Interviewer: The target is DNA polymerase III subunit delta from Anaerococcus sp., possibly just one domain of it: DEIVTAEDVKDQLNEILNLNIFNLTDALSTKDGKRSIEVYETMRKSGEDLFMIYHMIIRQVRNLIGIKSLGSRGFNDSFMQKALGISPFELRKVKGFARNFSLEELFSLHDTLFDMEVRQKSGSFDMDLEIKILIGKIIK

The starting antibody Fv, numbered sequentially along each chain, is: VH: QVQLQESGPGLVKPSETLSLTCAVSGYSISSGDYWGWIRQPPGKGLEWIGSINFRGSAVYNPSLKSRVTISVDTSKNQFSLKLSSVTAADTAVYYCAGLDFAEPGFGNWGQGTLVTVSS VL: QSVLTQPPSVSAAPGQKVTISCSGSSSDFDSLYVSWYQQLPGTAPKKLIYDNSKRPSGIPDRFSGSKSGTSATLGITGLQTGDEADYYCGTPDLGGGYVFGGGTKLEIK

The predicted pose of the binder on its target:
Amino acid sequence: DEIVTAEDVKDQLNEILNLNIFNLTDALSTKDGKRSIEVYETMRKSGEDLFMIYHMIIRQVRNLIGIKSLGSRGFNDSFMQKALGISPFELRKVKGFARNFSLEELFSLHDTLFDMEVRQKSGSFDMDLEIKILIGKIIK
Amino acid sequence: QVQLQESGPGLVKPSETLSLTCAVSGYSISSGDYWGWIRQPPGKGLEWIGSINFRGSAVYNPSLKSRVTISVDTSKNQFSLKLSSVTAADTAVYYCAGLDFAEPGFGNWGQGTLVTVSS
Amino acid sequence: QSVLTQPPSVSAAPGQKVTISCSGSSSDFDSLYVSWYQQLPGTAPKKLIYDNSKRPSGIPDRFSGSKSGTSATLGITGLQTGDEADYYCGTPDLGGGYVFGGGTKLEIK
Repeated sequence: DEIVTAEDVKDQLNEILNLNIFNLTDALSTKDGKRSIEVYETMRKSGEDLFMIYHMIIRQVRNLIGIKSLGSRGFNDSFMQKALGISPFELRKVKGFARNFSLEELFSLHDTLFDMEVRQKSGSFDMDLEIKILIGKIIK
Repeated sequence: QVQLQESGPGLVKPSETLSLTCAVSGYSISSGDYWGWIRQPPGKGLEWIGSINFRGSAVYNPSLKSRVTISVDTSKNQFSLKLSSVTAADTAVYYCAGLDFAEPGFGNWGQGTLVTVSS
Repeated sequence: QSVLTQPPSVSAAPGQKVTISCSGSSSDFDSLYVSWYQQLPGTAPKKLIYDNSKRPSGIPDRFSGSKSGTSATLGITGLQTGDEADYYCGTPDLGGGYVFGGGTKLEIK
């Protein structure tokens, strides 16, 4: 039931919503500040679920960490696709994006994202503001 | 540009602990993916000892695992090897080297340091 | 832990070509990229090949690599006296570690 074409995935997740999320994570992963802000603001105007945006960002950070960890040790693309649960197309993109980040940077981002989740459950928390701050941290 | 340099005592007595440090210059240890120790007994082949990332996550050669500890000190830009309970079989040239996902396999090797285990 | 088997030595004349084999002991070899290392006498190893067949910057194209089934091959053409060295293959293993082959001494006669 999760084995679908690329077109089916777009349809299942709402074409505009799904494309905007990937546009955001791609822009973040290339450190394109202007595009990152433009895509995020478009998603905000469309009423996108901020928790979904958060989960897609942390997923991308985890994939980047995984590529650097497994790839550096010499595991091949097929192994990494299975271990990370991503398609050949996504793996090729993330491998390219991984060149833009150090492991230190990625773990710092992951720690920030985890802290956001913890604080979100503990009261006064503005997810929109926190995501904007995170975007600034990624693209700097 | 990136340089790795091993340092430590060249002579260690049997049953004692071999302790080496790899100083990394021209590059932050936290910018790399993994950092490894490899040894080579005189006239023999290369043996991987273990590898570590900047957060201290290490993997070890199973044949040495009970005796080996690798650690990292990011503030000094160094990583270290300790091999306990050494015997003459641990006499070798010890190398440090880096691993990077863009060009996997060990690159940026240090020059190596001979450690002799002798009574 | 997997084992990588190499011939102990090979020899050839200057200008000739040679191949050095590296055989993996387990079926996991298909999931692993092979690297090749050159160790000139008295020096640290240097990476010649990564990802089975790719060359780092500065490695001339007369060094080539390939992998098929449970075997990988380093090819060296236009042999020069400066190529006289020990050559090692290397891979990760599924236990999370790394393995070197036993090494092959190349003699240029």

Designer: All structures and binding effects here are computed predictions, not measurements.

Interviewer: Is the predicted effect of VH Tyr34Leu on affinity positive, negative, or null?

Designer: Null, so the starting design remains our template. In CDR-H1, the tyrosine lies against target Ser69 and Arg73, while leucine reaches only Arg73. The ring and its Ser69 contact seem dispensable here.

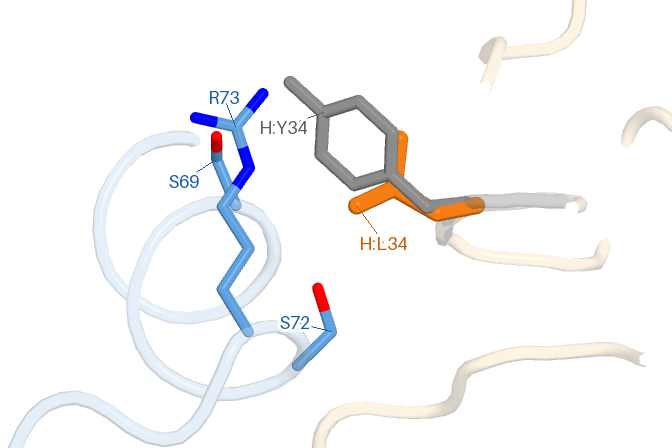
VH Tyr34Leu is shown with the old side chain gray, the new one orange, and target Ser69, Ser72 and Arg73 blue. Here and below, any dashes link polar atoms that lie close in one sampled model; some don't hold up in repeat predictions, and the text doesn't count them.

Interviewer: Quick check on VL Pro92Gly/Gly96Leu: gain, loss, or wash?

Designer: A predicted gain, and this becomes the template. In CDR-L3, VL Pro92 rests on target Arg73, Gly74 and Phe75; glycine instead forms a hydrogen bond between its backbone and that of Arg73. VL position 96 trades a backbone hydrogen bond to Arg73 for packing against Arg73 and Phe75. VH Tyr34 also gains a hydrogen bond to Arg73. This step alone cannot tell us which mutation matters.

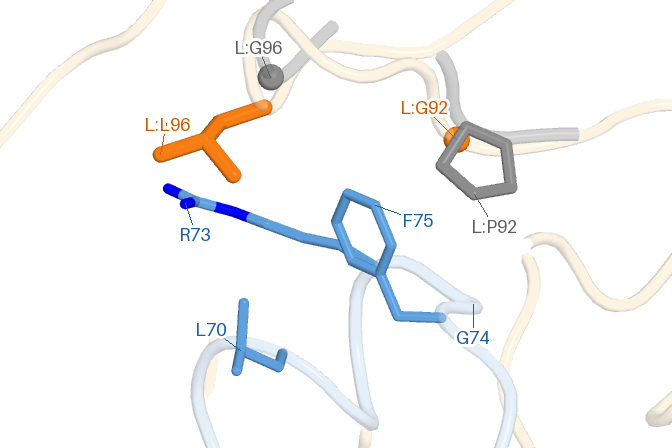
VL Pro92Gly/Gly96Leu is shown with target Arg73, Gly74 and Phe75.

Interviewer: Should VH Ser30Tyr bind more or less avidly than the template?

Designer: Far less avidly, by prediction. This CDR-H1 serine holds target Glu104 through two hydrogen bonds, one between the backbones. Tyrosine still touches the glutamate but loses both, probably because its bulk prevents a close approach.

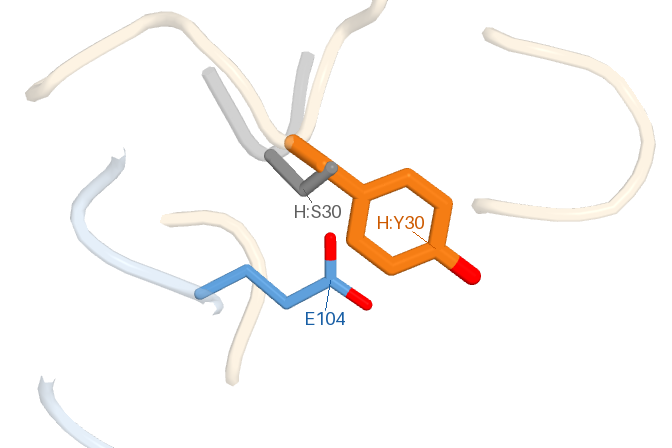
VH Ser30Tyr is shown with target Glu104.

Interviewer: Would you call VH Leu99Lys a stronger or weaker binder?

Designer: Weaker in the model. The CDR-H3 leucine only grazes target Ser72, whereas lysine hydrogen-bonds to that residue's backbone. The new bond may not repay the cost of placing a positive charge near target Arg73.

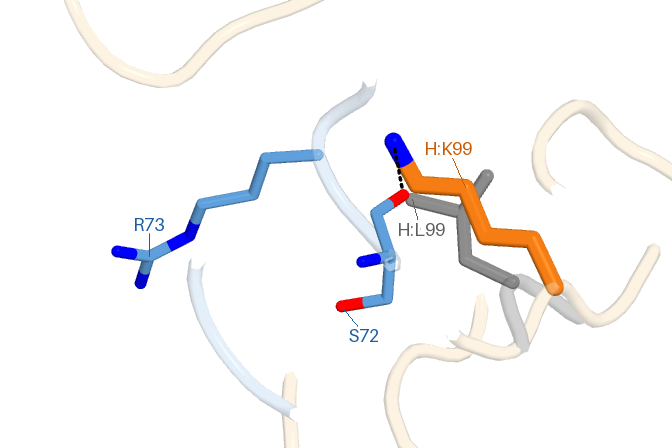
VH Leu99Lys is shown with target Ser72 and Arg73.

Interviewer: What is the effect of the reversion VL Leu96Gly: positive, negative, or null?

Designer: Null for predicted affinity, so the template keeps leucine. Its packing against target Arg73 and Phe75 shrinks to a glancing touch on Arg73 at little cost. That suggests VL Pro92Gly supplies most of the earlier gain.

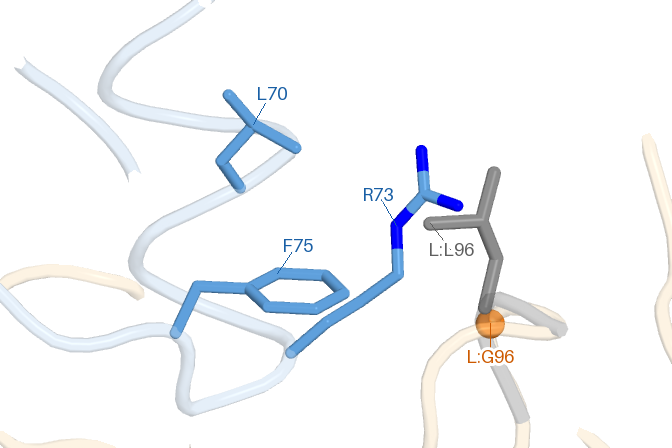
VL Leu96Gly is shown with target Leu70, Arg73 and Phe75.

Interviewer: And VH Asp100Arg: gain, loss, or wash?

Designer: A large predicted loss. Either residue at this CDR-H3 position hardly reaches target Ser72, so direct contacts don't explain it. Nearby packing shifts, with VH Asp33 no longer resting on target Lys68. Reversing the charge may disturb the loop or repel this basic stretch of the target.

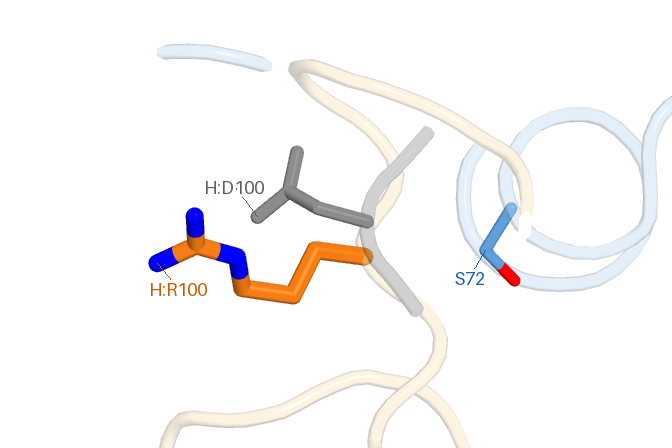
VH Asp100Arg is shown with target Ser72.

Interviewer: Does VH Asp33Gly/Tyr34His come out binding more or less avidly?

Designer: Far less avidly in the prediction. In the template, VH Asp33 forms a salt bridge with target Lys68 and touches Ser72, while VH Tyr34 hydrogen-bonds to target Arg73. The variant cannot be placed reliably on the target, so its contacts are unknown. Losing the salt bridge is a plausible cause, but the two mutations aren't separated.

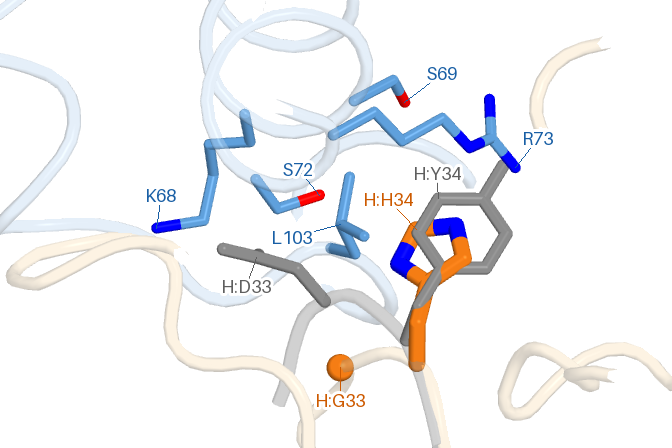
VH Asp33Gly/Tyr34His is shown with target Lys68, Ser72 and Arg73.

Interviewer: Would VH Phe101Ser make a stronger or weaker binder?

Designer: Weaker, as modelled. This CDR-H3 ring spans target Ile67, Lys68, Gly71, Ser72, Ala98 and Arg99. Serine retains only Lys68, Gly71 and Ser72. Its loop neighbors pick up contacts with Ser72, but these apparently cannot replace a large hydrophobic group bridging two helical segments.

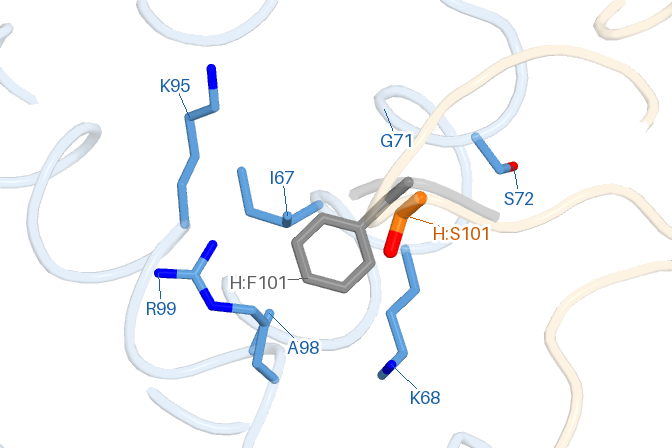
VH Phe101Ser is shown with target Ile67, Lys68, Gly71, Ser72, Ala98 and Arg99.

Interviewer: Is the effect of VL Leu32Arg/Leu94Ile positive, negative, or null?

Designer: Strongly negative for computed affinity. Both leucines, in CDR-L1 and CDR-L3, lie against target Phe75, and VL Leu94 also meets target Phe79. Arginine still reaches Phe75, but isoleucine makes no lasting contact. A charge beside this aromatic patch, the altered branching, or both could be responsible.

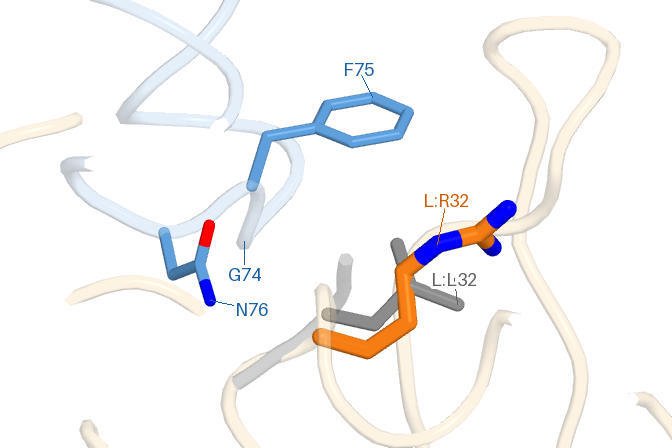
VL Leu32Arg is shown with target Gly74, Phe75 and Asn76.

Interviewer: Now VH Tyr34Leu on the current template: gain, loss, or wash?

Designer: A predicted gain, and it is carried forward. Leucine gives up the hydrogen bond to target Arg73 and sits against Ser72 and Arg73, while VH Arg55 loses its salt bridge to target Asp111. Those contacts don't readily explain an improvement. The same mutation is neutral without VL Pro92Gly/Gly96Leu, so its value seems to depend on what else surrounds Arg73.

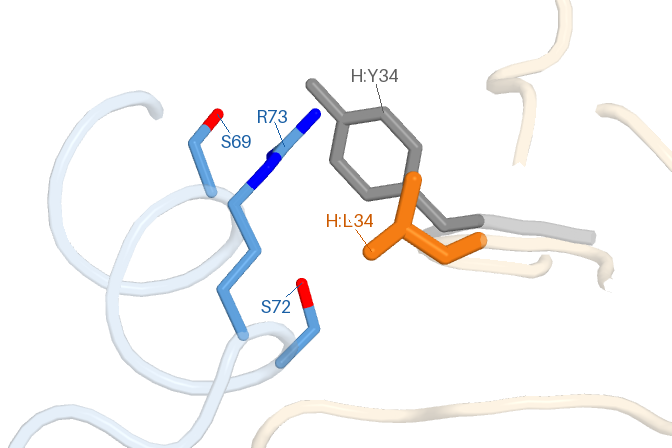
VH Tyr34Leu is shown with target Ser69, Ser72 and Arg73.

Interviewer: Would VL Leu32Phe bind more or less avidly than that template?

Designer: More avidly, by prediction, making it the new template. Leucine touches only target Phe75; phenylalanine covers Gly74 too. A flat ring probably suits the exposed glycine backbone and its aromatic neighbor, even though other VL residues give up some packing against target Phe75 and Phe79.

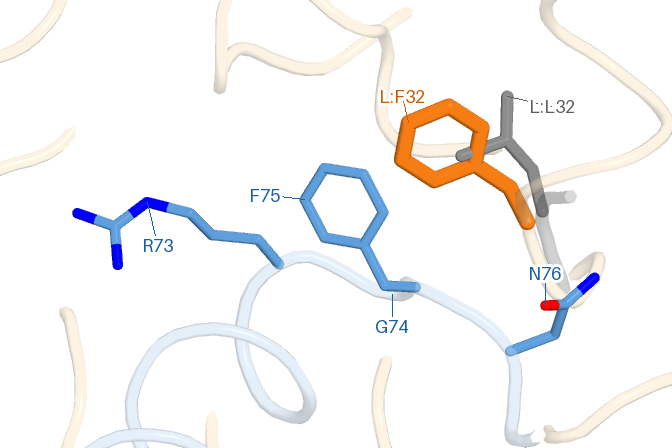
VL Leu32Phe is shown with target Gly74 and Phe75.

Interviewer: With VH Phe54Tyr/VL Phe32Gln, is the result stronger or weaker?

Designer: Much weaker in the model. In CDR-H2, tyrosine meets the same target residues as phenylalanine: Leu103, Glu104 and Phe107. The VL glutamine keeps target Phe75 but loses Gly74, and CDR-L3 contacts rearrange. Both mutations add polarity at largely hydrophobic contacts, so either could contribute.

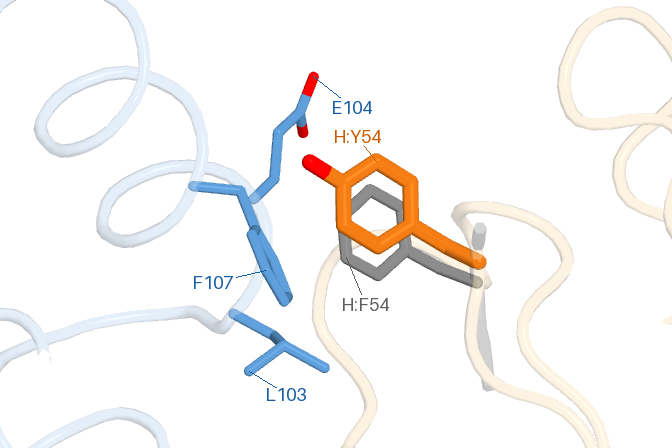
VH Phe54Tyr is shown with target Leu103, Glu104 and Phe107.

Interviewer: On this template, is VL Leu96Gly positive, negative, or null?

Designer: Again null for predicted affinity, and leucine stays. Glycine loses the packing against target Phe75 and just brushes Arg73. In two backgrounds, then, this side chain's contacts appear to add little.

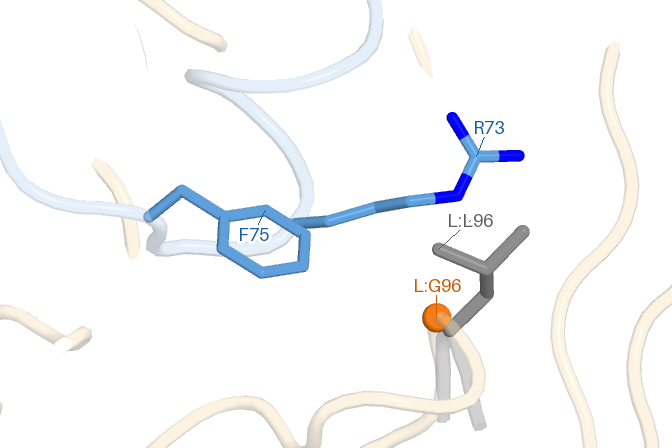
VL Leu96Gly is shown with target Arg73 and Phe75.

Interviewer: Quick check on VH Asp33Tyr: gain, loss, or wash?

Designer: A large computed loss. The salt bridge to target Lys68 and the contact with Ser72 disappear, and tyrosine finds no stable partner. VH Ser30 also loses its backbone hydrogen bond to target Glu104. This single mutation supports the idea that a compact acidic residue belongs opposite Lys68.

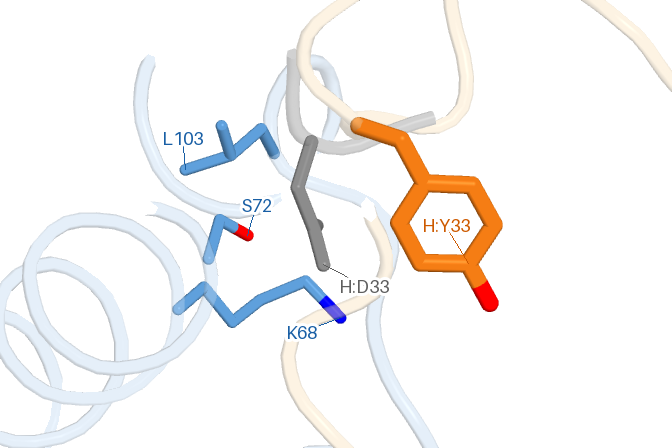
VH Asp33Tyr is shown with target Lys68, Ser72 and Leu103.

Interviewer: Should VL Gly92Asn bind more or less avidly?

Designer: Less avidly, the prediction says. In this template, glycine only skims target Arg73. Asparagine presses against it, but VH Leu34 and VL Leu96 both lose their hold on that arginine. Since glycine also seems preferable to proline, a side chain here may crowd the site or restrict the loop.

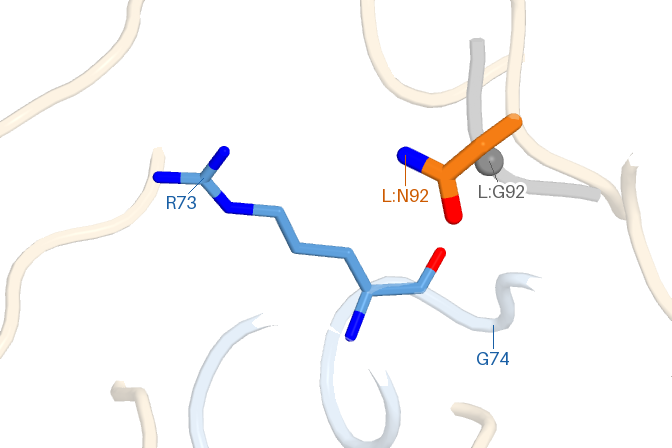
VL Gly92Asn is shown with target Arg73 and Gly74.

Interviewer: Would you call VH Leu34Met stronger or weaker?

Designer: Neither; predicted binding is comparable, and the template is unchanged. Both side chains lean on target Arg73, presumably offering it similar nonpolar surfaces.

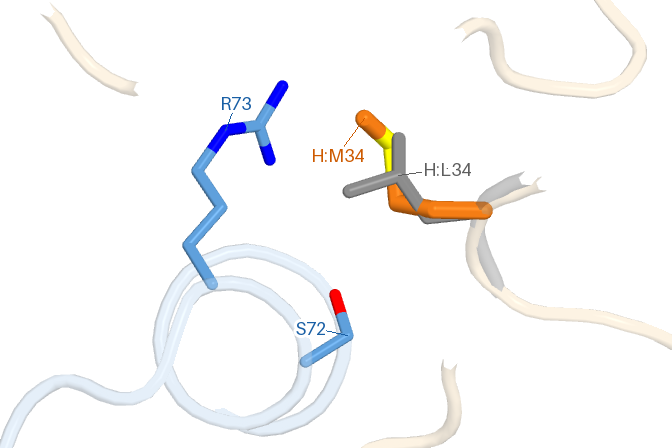
VH Leu34Met is shown with target Ser72 and Arg73.

Interviewer: Which design is best overall?

Designer: The one carrying VH Tyr34Leu and VL Leu32Phe/Pro92Gly/Gly96Leu. It is predicted to bind far better than the start, with a confidently modelled interface: VH: QVQLQESGPGLVKPSETLSLTCAVSGYSISSGDLWGWIRQPPGKGLEWIGSINFRGSAVYNPSLKSRVTISVDTSKNQFSLKLSSVTAADTAVYYCAGLDFAEPGFGNWGQGTLVTVSS VL: QSVLTQPPSVSAAPGQKVTISCSGSSSDFDSFYVSWYQQLPGTAPKKLIYDNSKRPSGIPDRFSGSKSGTSATLGITGLQTGDEADYYCGTGDLGLGYVFGGGTKLEIK

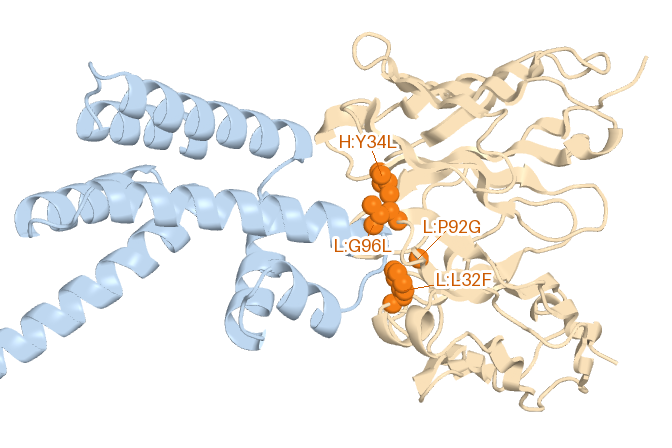
The final complex is shown with the target pale blue, the binder pale orange, and the side chains changed from the start as orange spheres.

Interviewer: What does this target want from a binder?

Designer: Against the target's helices, the predictions favor an acidic VH Asp33 opposite Lys68, a small hydrogen-bonding VH Ser30 at Glu104, and a large aromatic VH Phe101 reaching from Ile67 to Arg99. VH Phe54 covers target Leu103 and Phe107, though it is never changed alone.

Around target Arg73 and the following loop, they favor leucine or methionine at VH 34, glycine at VL 92 and phenylalanine at VL 32, alongside CDR-L1 backbone hydrogen bonds to target Gly74 and Asn76. VL 96 accepts leucine or glycine.

They disfavor positive charge at VH 99 or 100, tyrosine at VH 30 or 33, and a small polar residue at VH 101. Polar residues at VL 32 also look risky, although that evidence comes only from paired mutations.